Mutations in an antibody Fv against a YhzD-like protein

The target is a YhzD-like protein from Salibacterium, and the sequence used here may be a single domain of it.

Target sequence: MNKYIYSYHIISTDEKSRFGVPASSQEEADAGIREAIADIEFTEPEDVQSITFDSVIKETDNYFECEGCT

Starting Fv: VH: QVQLVQSGAEVKKPGSSVKVSCKASGGTSIVPGISWVRQAPGQGLEWMGRIGFIRRKPNYAQKFQGRVTITADESTSTAYMELSSLRSEDTAVYYCASPPRPDDPYIKGDPIWGQGTMVTVSS VL: DIQMTQSPSSLSASVGDRVTITCRASQGIISYLAWYQQKPGKAPKLLIYDASSLQTGVPSRFSGSGSGTDFTFTISSLQPEDIATYYCQQDYSYPYTFGGGTKVEIK

The two are predicted to dock like this:
Amino acid sequence: MNKYIYSYHIISTDEKSRFGVPASSQEEADAGIREAIADIEFTEPEDVQSITFDSVIKETDNYFECEGCT
Amino acid sequence: QVQLVQSGAEVKKPGSSVKVSCKASGGTSIVPGISWVRQAPGQGLEWMGRIGFIRRKPNYAQKFQGRVTITADESTSTAYMELSSLRSEDTAVYYCASPPRPDDPYIKGDPIWGQGTMVTVSS
Amino acid sequence: DIQMTQSPSSLSASVGDRVTITCRASQGIISYLAWYQQKPGKAPKLLIYDASSLQTGVPSRFSGSGSGTDFTFTISSLQPEDIATYYCQQDYSYPYTFGGGTKVEIK
């Protein structure tokens, strides 16, 4: 599966970060990203704001190759 | 490097309670929360619950709901798991675990584990 | 709760053999699956997250694949230090259940 990378903002801590979710499409990733970020940040979905698609990492062989990363 | 250090082994009687601590220390990374996993002798891993240091709202596996209390103290970077109404089948090694944050935003698993705390429940 | 059915429960293989372990989820979990190695008396060690992503410092002979409900963990060339019990875990929805484990031994 490809990984879809998003930037986001945690309101309660005023922290910004990035996280990638595996999905079969960007549509599937978009639908799940808020809950996935809330999970890894140990917070509520409402605390996760400014979610912006950043890039996709494509799967090659048995490991990922980053596209759009710098 | 971040380490999770747990409190020492405990021997308890049936019907009593145990409280295991897990302190995050070392390194420059801050862990966002702690998960608790136990393992009975010769058995597999069993997820119990988790808590965040900021939001401190625990999530529990239904099997332990009503008997487990997971708390956290952000000021000491310490999480606690308390299990009440102990039975012999609660004899297990109790682990705490956490993902690293904020330097590795792509990991969903738990690469950081405590050393484990043996809790023995016997008459 | 999502049940994780792991097979086989144990296996015995020679050094250099290809070892395959499977994990099946009772419902779709996309690729929210981790693989752990545990040696006696030690805490579990994360090998693979997101079904196929190799944790830093883990040898490349370890790999994972799958999505949805069916997942595979492979050791391409078994080494003596790979004697351990291996667990899958879904981290899609609470509770984050583990598979029953696979004990790997050397013949």
């Amino acid at each position: 599966m490809n990984k879809y990378i998003y930037s986001y903002h945690i309101i309660s801590t005023d922290e910004k970060s990035r996280f990638g979710v595996p999905a079969s499409s960007q549509e599937e990733a978009d639908a799940g990203i808020r809950e996935a970020i809330a999970d890894i940040e140990f917070t509520e979905p409402e605390d996760v704001q400014s979610i912006t698609f950043d890039s996709v990492i494509k799967e090659t062989d048995n490991y990922f190759e980053c596209e759009g990363c710098t | 490097q971040v380490q999770l250090v747990q409190s020492g082994a405990e021997v308890k009687k049936p019907g009593s309670s145990v409280k295991v601590s897990c302190k995050a220390s070392g390194g420059t990374s801050i862990v966002p929360g702690i998960s608790w996993v136990r393992q009975a002798p010769g058995q597999g891993l069993e997820w119990m619950g988790r808590i965040g240091f900021i939001r401190r709202k625990p999530n529990y596996a239904q099997k332990f709901q009503g008997r487990v209390t997971i708390t956290a103290d952000e000021s000491t970077s310490t999480a606690y798991m308390e299990l009440s109404s102990l039975r012999s089948e609660d004899t297990a090694v109790y682990y705490c675990a956490s993902p690293p944050r904020p330097d590795d935003p792509y990991i969903k698993g738990d690469p950081i584990w405590g050393q484990g705390t043996m809790v023995t429940v016997s008459s | 709760d999502i049940q994780m059915t792991q097979s086989p429960s144990s296996l015995s293989a020679s050094v250099g053999d290809r070892v395959t372990i499977t994990c099946r989820a009772s419902q779709g979990i996309i690729s929210y699956l981790a693989w752990y190695q545990q040696k006696p008396g030690k805490a579990p060690k994360l090998l693979i997250y997101d079904a196929s992503s190799l944790q830093t410092g883990v040898p490349s002979r370890f790999s994972g694949s799958g999505s949805g409900t069916d997942f595979t963990f492979t050791i391409s060339s078994l080494q003596p230090e790979d004697i351990a019990t291996y667990y899958c875990q879904q981290d899609y929805s609470y509770p984050y259940t583990f598979g029953g484990g696979t004990k790997v031994e050397i013949k």

The site includes an acidic helical stretch around D39 and E41, the following loop with F42, T43 and E44, and strand residues such as K3, I5, R18, F19 and P22. All structures and binding effects described here are computed, not measured.

Antibody residues are marked HC for the heavy chain or LC for the light chain, and unmarked residues belong to the target. Numbering is sequential along each chain and follows no antibody scheme. Each design is made from, and compared with, the best one so far, called the reference. At first this is the starting Fv.

1. LC S31L replaces a small polar residue in CDR-L1 that rests against target P22. Predicted affinity goes down, and the reference stays. The variant has no reliable modelled pose, so the leucine's contacts are unknown. Leucine would normally suit a proline ring as a nonpolar partner, but there may be too little room here for its branched side chain.

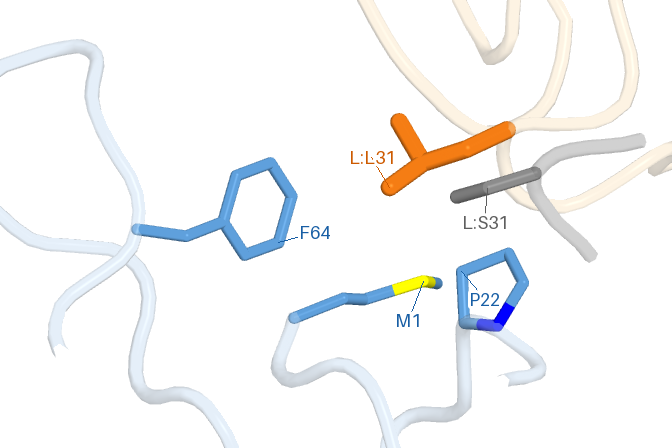
LC S31L near target M1, P22 and F64, with the old side chain in gray, the new one in orange and target residues in blue. Dashes in these pictures mark polar contacts in a single prediction; the text counts only contacts that most of the models share.

2. HC R55K/LC D50N changes a residue in each chain. HC R55, in CDR-H2, lies against T43 and E44, while LC D50, in CDR-L2, contacts P22 and forms a salt bridge with K3. The pair appears in the model to impair binding and is dropped. No dependable pose emerges. Lysine keeps the positive charge of arginine, whereas asparagine removes the negative charge facing K3. That makes the lost salt bridge a plausible cause, although the two mutations cannot be separated.

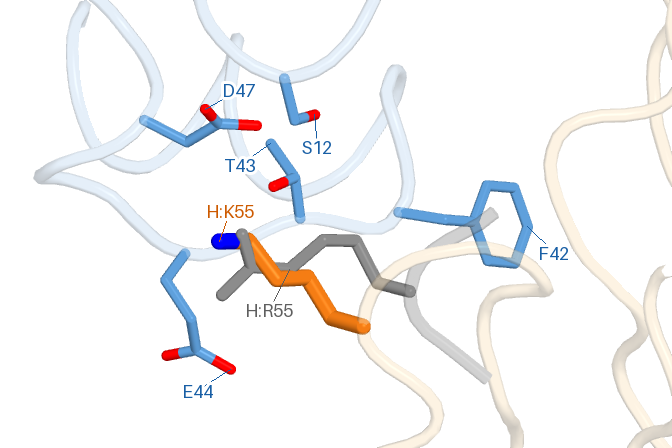
HC R55K with target S12, F42, T43, E44 and D47.

3. HC R50V removes a CDR-H2 arginine that forms a salt bridge with D39, hydrogen bonds to its backbone and packs against both D39 and F42. Benchmarked against the reference, the variant ranks lower for predicted binding and is not kept. Its placement on the target is uncertain. Valine is short and uncharged and has no side-chain hydrogen bond donor, so it probably cannot replace what arginine offers this acidic patch.

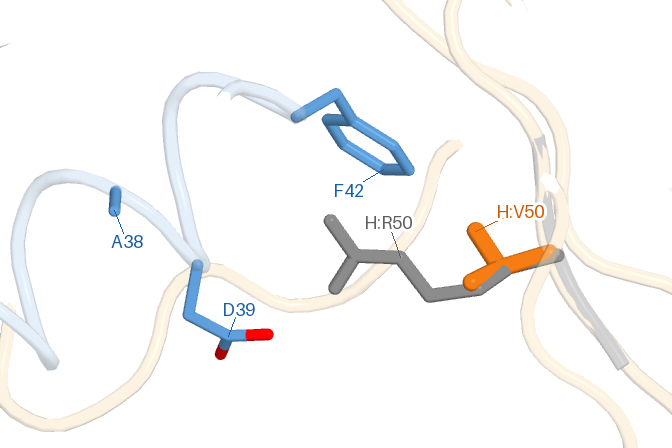
HC R50V, laid onto the reference pose, with target A38, D39 and F42.

4. HC P105V/LC D50N alters a CDR-H3 proline that contacts R18, along with the aspartate paired with K3. Predicted binding after these mutations is far worse than that of the reference, which is retained. The model cannot place the variant with confidence. Both designs containing LC D50N lose ground, which fits a role for the K3 salt bridge without proving it. Valine may add to the cost by changing the shape of the loop.

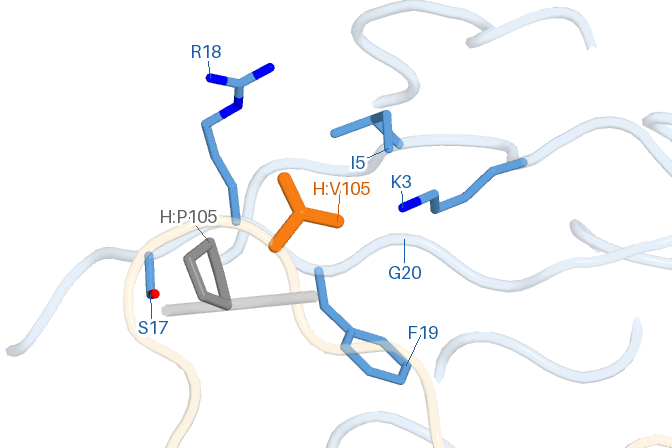
HC P105V with nearby target residues, including I5, R18 and F19.

5. HC P32L changes a CDR-H1 proline that sits against F42. In this variant, predicted recognition of the target is far better, and it becomes the reference. The leucine keeps the contact with F42 and also reaches E41. A longer nonpolar side chain probably covers more of the aromatic ring and the hydrocarbon part of the glutamate. Removing proline may also let the loop settle differently.

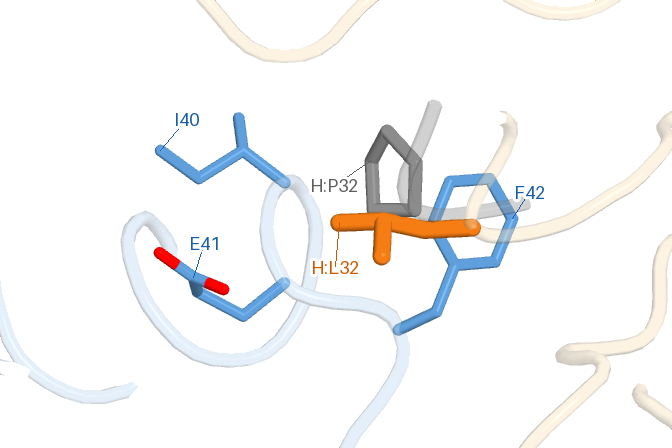
HC P32L with target I40, E41 and F42.

6. HC P105E puts a negative charge in place of the proline, which in the current reference contacts R18 and F19. With this mutation, the modelled complex seems about as tightly bound, so the reference is unchanged. The glutamate only grazes R18 and forms no salt bridge with it. Nearby, HC Y106 trades I5 and I57 for F19. In CDR-H2, HC R55 loses contact with E44 but gains a hydrogen bond to T43, and HC K57 gains a salt bridge with E44. These gains and losses may roughly cancel.

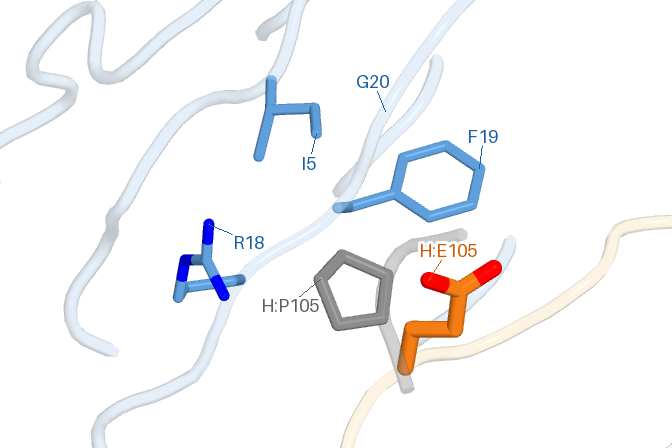
HC P105E with target I5, R18, F19 and G20.

7. HC I34R introduces a long, charged side chain at a CDR-H1 position that has only marginal contact with F42. Predicted affinity falls sharply, and the mutation is discarded. The arginine likewise hardly reaches F42, and the whole pose shifts. HC L32 loses E41, HC P105 loses R18, and HC Y106 moves from I5 to F19 and I40. A salt bridge gained between HC K108 and D39 does not make up the difference. The isoleucine probably supports the loop from within the antibody, where a charge would be hard to accommodate.

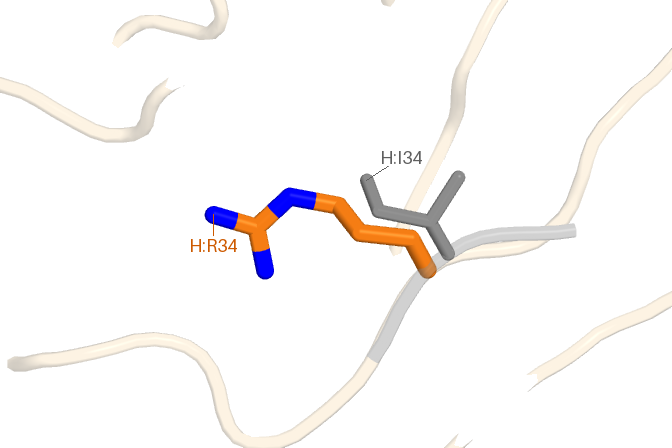
HC I34R, with no target residue close enough to be drawn.

8. LC S31A removes the hydroxyl from the serine that rests on P22. It appears in the model to improve binding and is carried forward with HC P32L. Alanine keeps the P22 contact, while elsewhere HC R55 loses its contact with E44 and HC R101 its salt bridge with E15. The contacts alone do not explain the gain. Taken with design 1, the result suggests that the spot beside the proline ring suits a side chain that is both nonpolar and small.

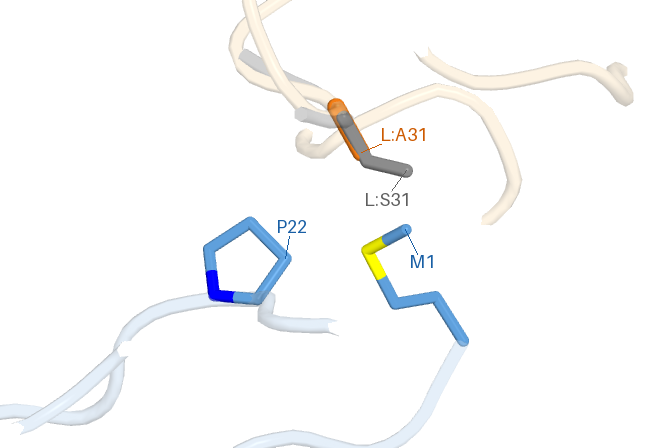
LC S31A with target M1 and P22.

9. HC R55V shortens and neutralizes an arginine that now contacts T43 and forms a salt bridge with D47. Benchmarked against the reference, the variant ranks about equally for predicted binding and is not adopted. Valine keeps the T43 contact and gives up D47, while HC K57 comes to lie against E44. The D47 salt bridge therefore seems to add little, or its loss is offset by the neighboring lysine.

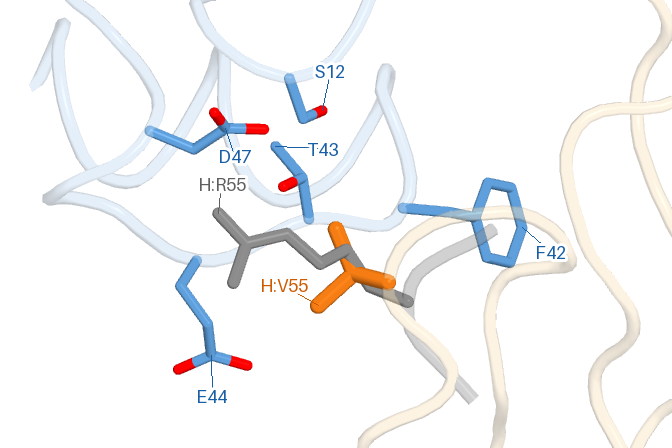
HC R55V with target S12, F42, T43, E44 and D47.

10. HC G52N/LC I30G adds a side chain in CDR-H2 and removes one in CDR-L1. HC G52 just brushes F42, and LC I30 contacts M1 and E28. Predicted binding after the two mutations is far worse than that of the reference, and neither is kept. There is no trustworthy pose to inspect. Asparagine could crowd the space beside F42, glycine could forfeit the packing against M1 and E28, or both could contribute.

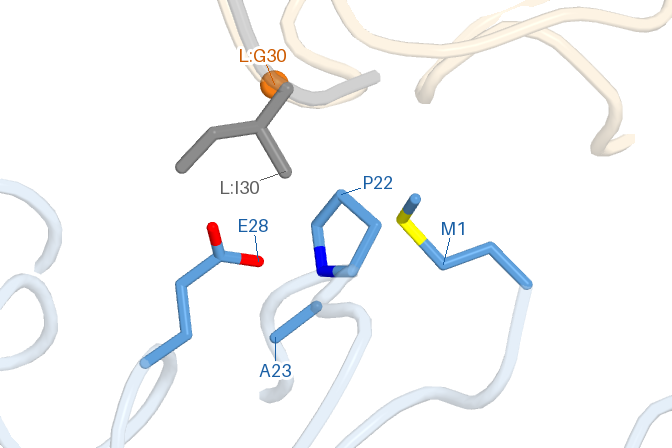
LC I30G, laid onto the reference pose, with target M1, P22, A23 and E28.

11. HC R55W/LC I30L places a large aromatic residue where arginine meets T43 and D47, and reshapes the side chain that meets M1 and E28. Predicted recognition of the target is poorer in this variant, so the reference stands. Tryptophan spreads over S12, T43, E44, E46 and D47 without a salt bridge, and HC K57 gains packing and a salt bridge with E44. The leucine keeps E28 but loses M1, and LC Y32 loses V21. The cost may come from looser light-chain packing or from a bulky ring covering acidic residues. Either way, broader contact at one position does not guarantee a better design.

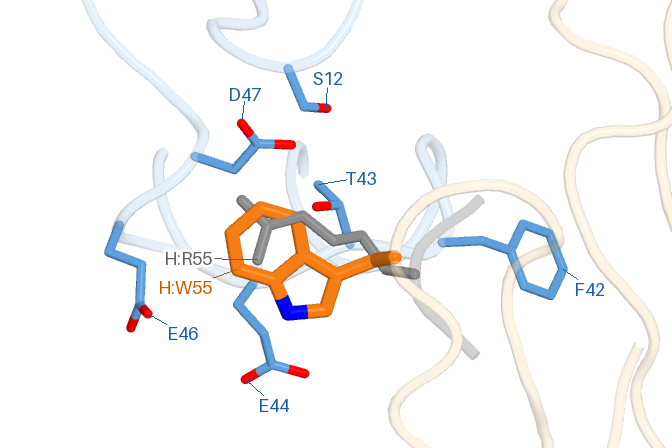
HC R55W with target S12, F42, T43, E44, E46 and D47.

12. HC L32G strips away the side chain that lies against E41 and F42. With glycine here, the modelled complex seems much more loosely bound, and the leucine stays. The variant yields no convincing pose. Glycine has no side chain to pack with and makes the backbone more flexible. Together with design 5, this suggests that nonpolar bulk at this position is a main support of the interface.

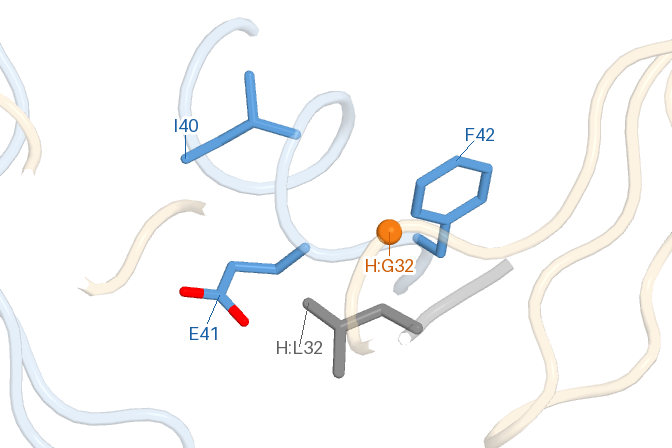
HC L32G, laid onto the reference pose, with target I40, E41 and F42.

13. HC R55V/HC P99V replaces the arginine facing T43 and D47 together with a CDR-H3 proline that packs against F42. Predicted affinity goes up, and both mutations enter the reference. HC V55 retains T43, HC K57 gains packing and a salt bridge with E44, and HC V99 makes only slight contact with F42. Because HC R55V alone is about neutral in design 9, the gain probably comes from HC P99V or from the combination. Its reduced contact with F42 does not explain this, but removing proline may let CDR-H3 take a more suitable shape.

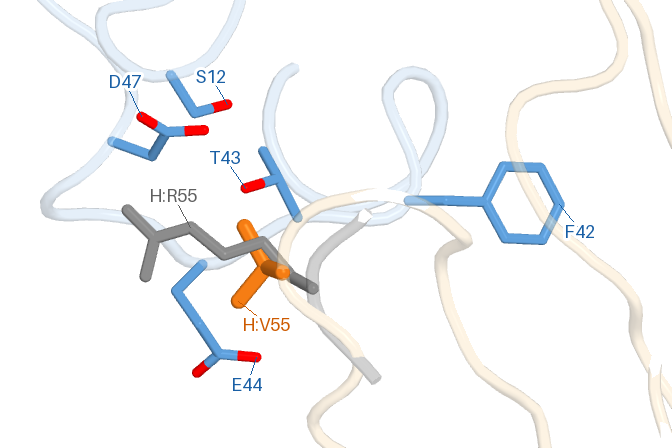
The HC R55V mutation of this pair, with target S12, F42, T43, E44 and D47.

14. HC R101K/HC P105F changes two CDR-H3 residues. In the reference, HC R101 forms salt bridges with E15 and E41, and HC P105 packs against I5, R18 and F19. The pair appears in the model to weaken binding and is set aside. Lysine keeps the bridge to E41 but loses E15. Phenylalanine, despite its size, only skims R18 and F19 and no longer meets I5, while HC R50 gains packing against D39. Arginine's broad charged group may be better at spanning both glutamates. The lost proline packing could also matter, though design 6 shows that it can be given up without a clear predicted cost.

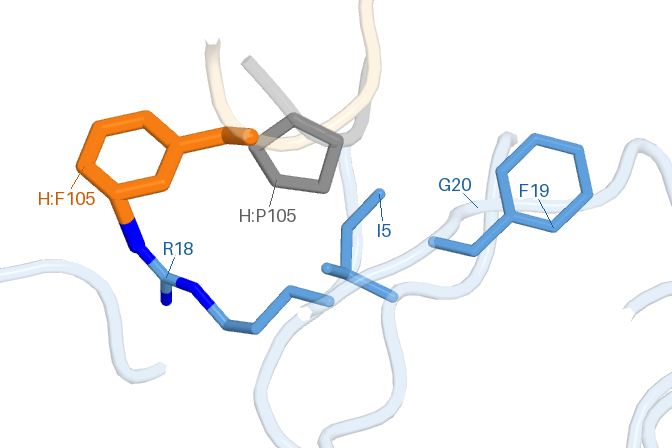
HC P105F with target I5, R18, F19 and G20.

15. HC G52A/LC S53F enlarges the glycine at the edge of F42 and replaces a CDR-L2 serine that hydrogen bonds to K3. Benchmarked against the reference, the variant ranks far lower for predicted binding and is not taken further. Its pose is unresolved. Phenylalanine cannot make the serine's hydrogen bond, and even a methyl group may be too much at HC position 52. Design 10 also fares badly with a side chain there, but neither design tests that position alone.

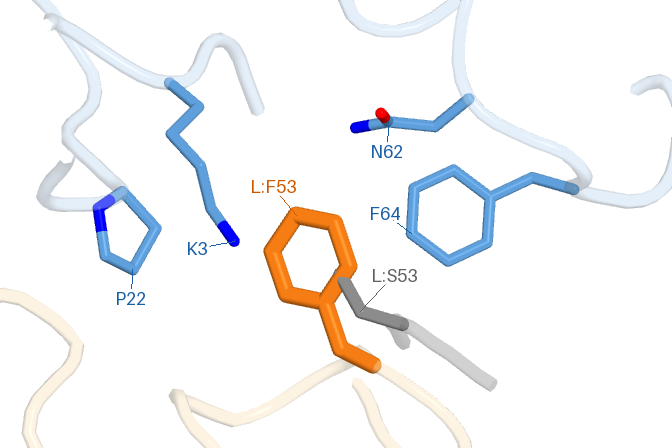
LC S53F with target K3, P22, N62 and F64.

16. HC G33L/HC Y106N adds bulk at a CDR-H1 glycine that scarcely contacts F42 and shrinks a CDR-H3 tyrosine that rests on I57 and C69. Predicted binding after these mutations is far worse than that of the reference, which remains in place. No pose can be assigned with confidence. Leucine may crowd the loop beside F42, and the small, polar asparagine is unlikely to cover a nonpolar patch as tyrosine does. The share of each is unknown.

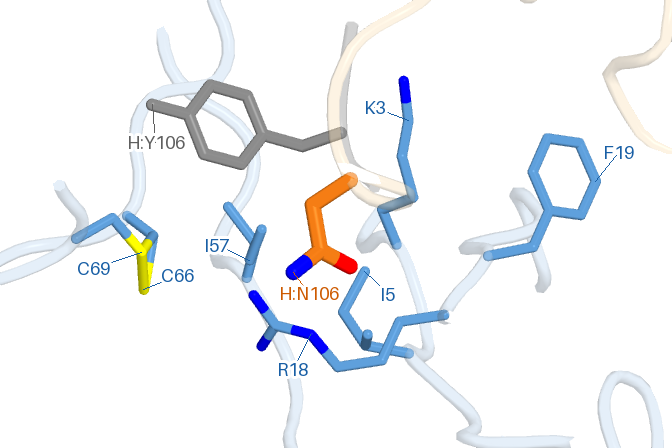
HC Y106N, laid onto the reference pose, with nearby target residues including I5, F19, I57 and C69.

The best design overall is design 13, which carries HC P32L/HC R55V/HC P99V/LC S31A. Its predicted binding is far better than that of the starting Fv, and its interface is modelled with confidence.

Final Fv: VH: QVQLVQSGAEVKKPGSSVKVSCKASGGTSIVLGISWVRQAPGQGLEWMGRIGFIVRKPNYAQKFQGRVTITADESTSTAYMELSSLRSEDTAVYYCASVPRPDDPYIKGDPIWGQGTMVTVSS VL: DIQMTQSPSSLSASVGDRVTITCRASQGIIAYLAWYQQKPGKAPKLLIYDASSLQTGVPSRFSGSGSGTDFTFTISSLQPEDIATYYCQQDYSYPYTFGGGTKVEIK

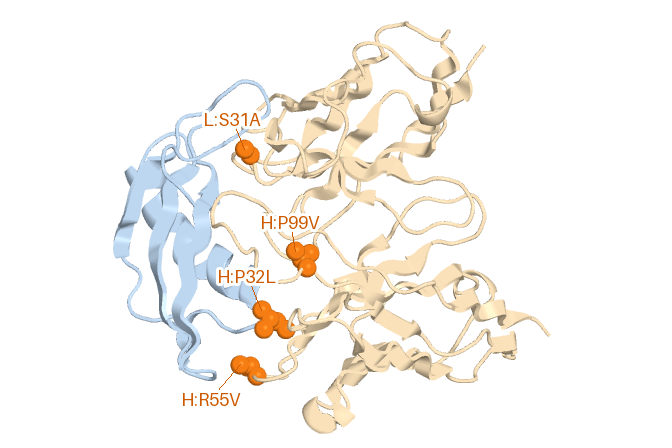
The whole final complex, with the target in pale blue, the Fv in pale orange and the side chains that differ from the start as orange spheres.

For this target, the predictions favor nonpolar packing around F42 and P22, with complementary charges nearby. The clearest preferences are leucine at HC 32 against E41 and F42, a small nonpolar alanine at LC 31 against P22, and arginine at HC 50 to pair with D39. HC 55 can do without a charge, and valine there works well alongside valine at HC 99.

The best model also pairs HC R101 with E15 and E41, HC K57 with E44, and LC D50 and LC S53 with K3. LC Y94 and LC Y96 hydrogen bond to D39, LC Y32 covers V21 and P22, LC I30 meets M1 and E28, and HC Y106 covers I57 and C69. These residues are reasonable to keep, although none is mutated on its own here.

The predictions argue against glycine at HC 32, arginine at HC 34, valine at HC 50 and leucine at LC 31. Less firmly, because the evidence comes from paired mutations, they discourage adding side chains at HC G33 and HC G52 beside F42, or removing the acidic and hydroxyl partners of K3.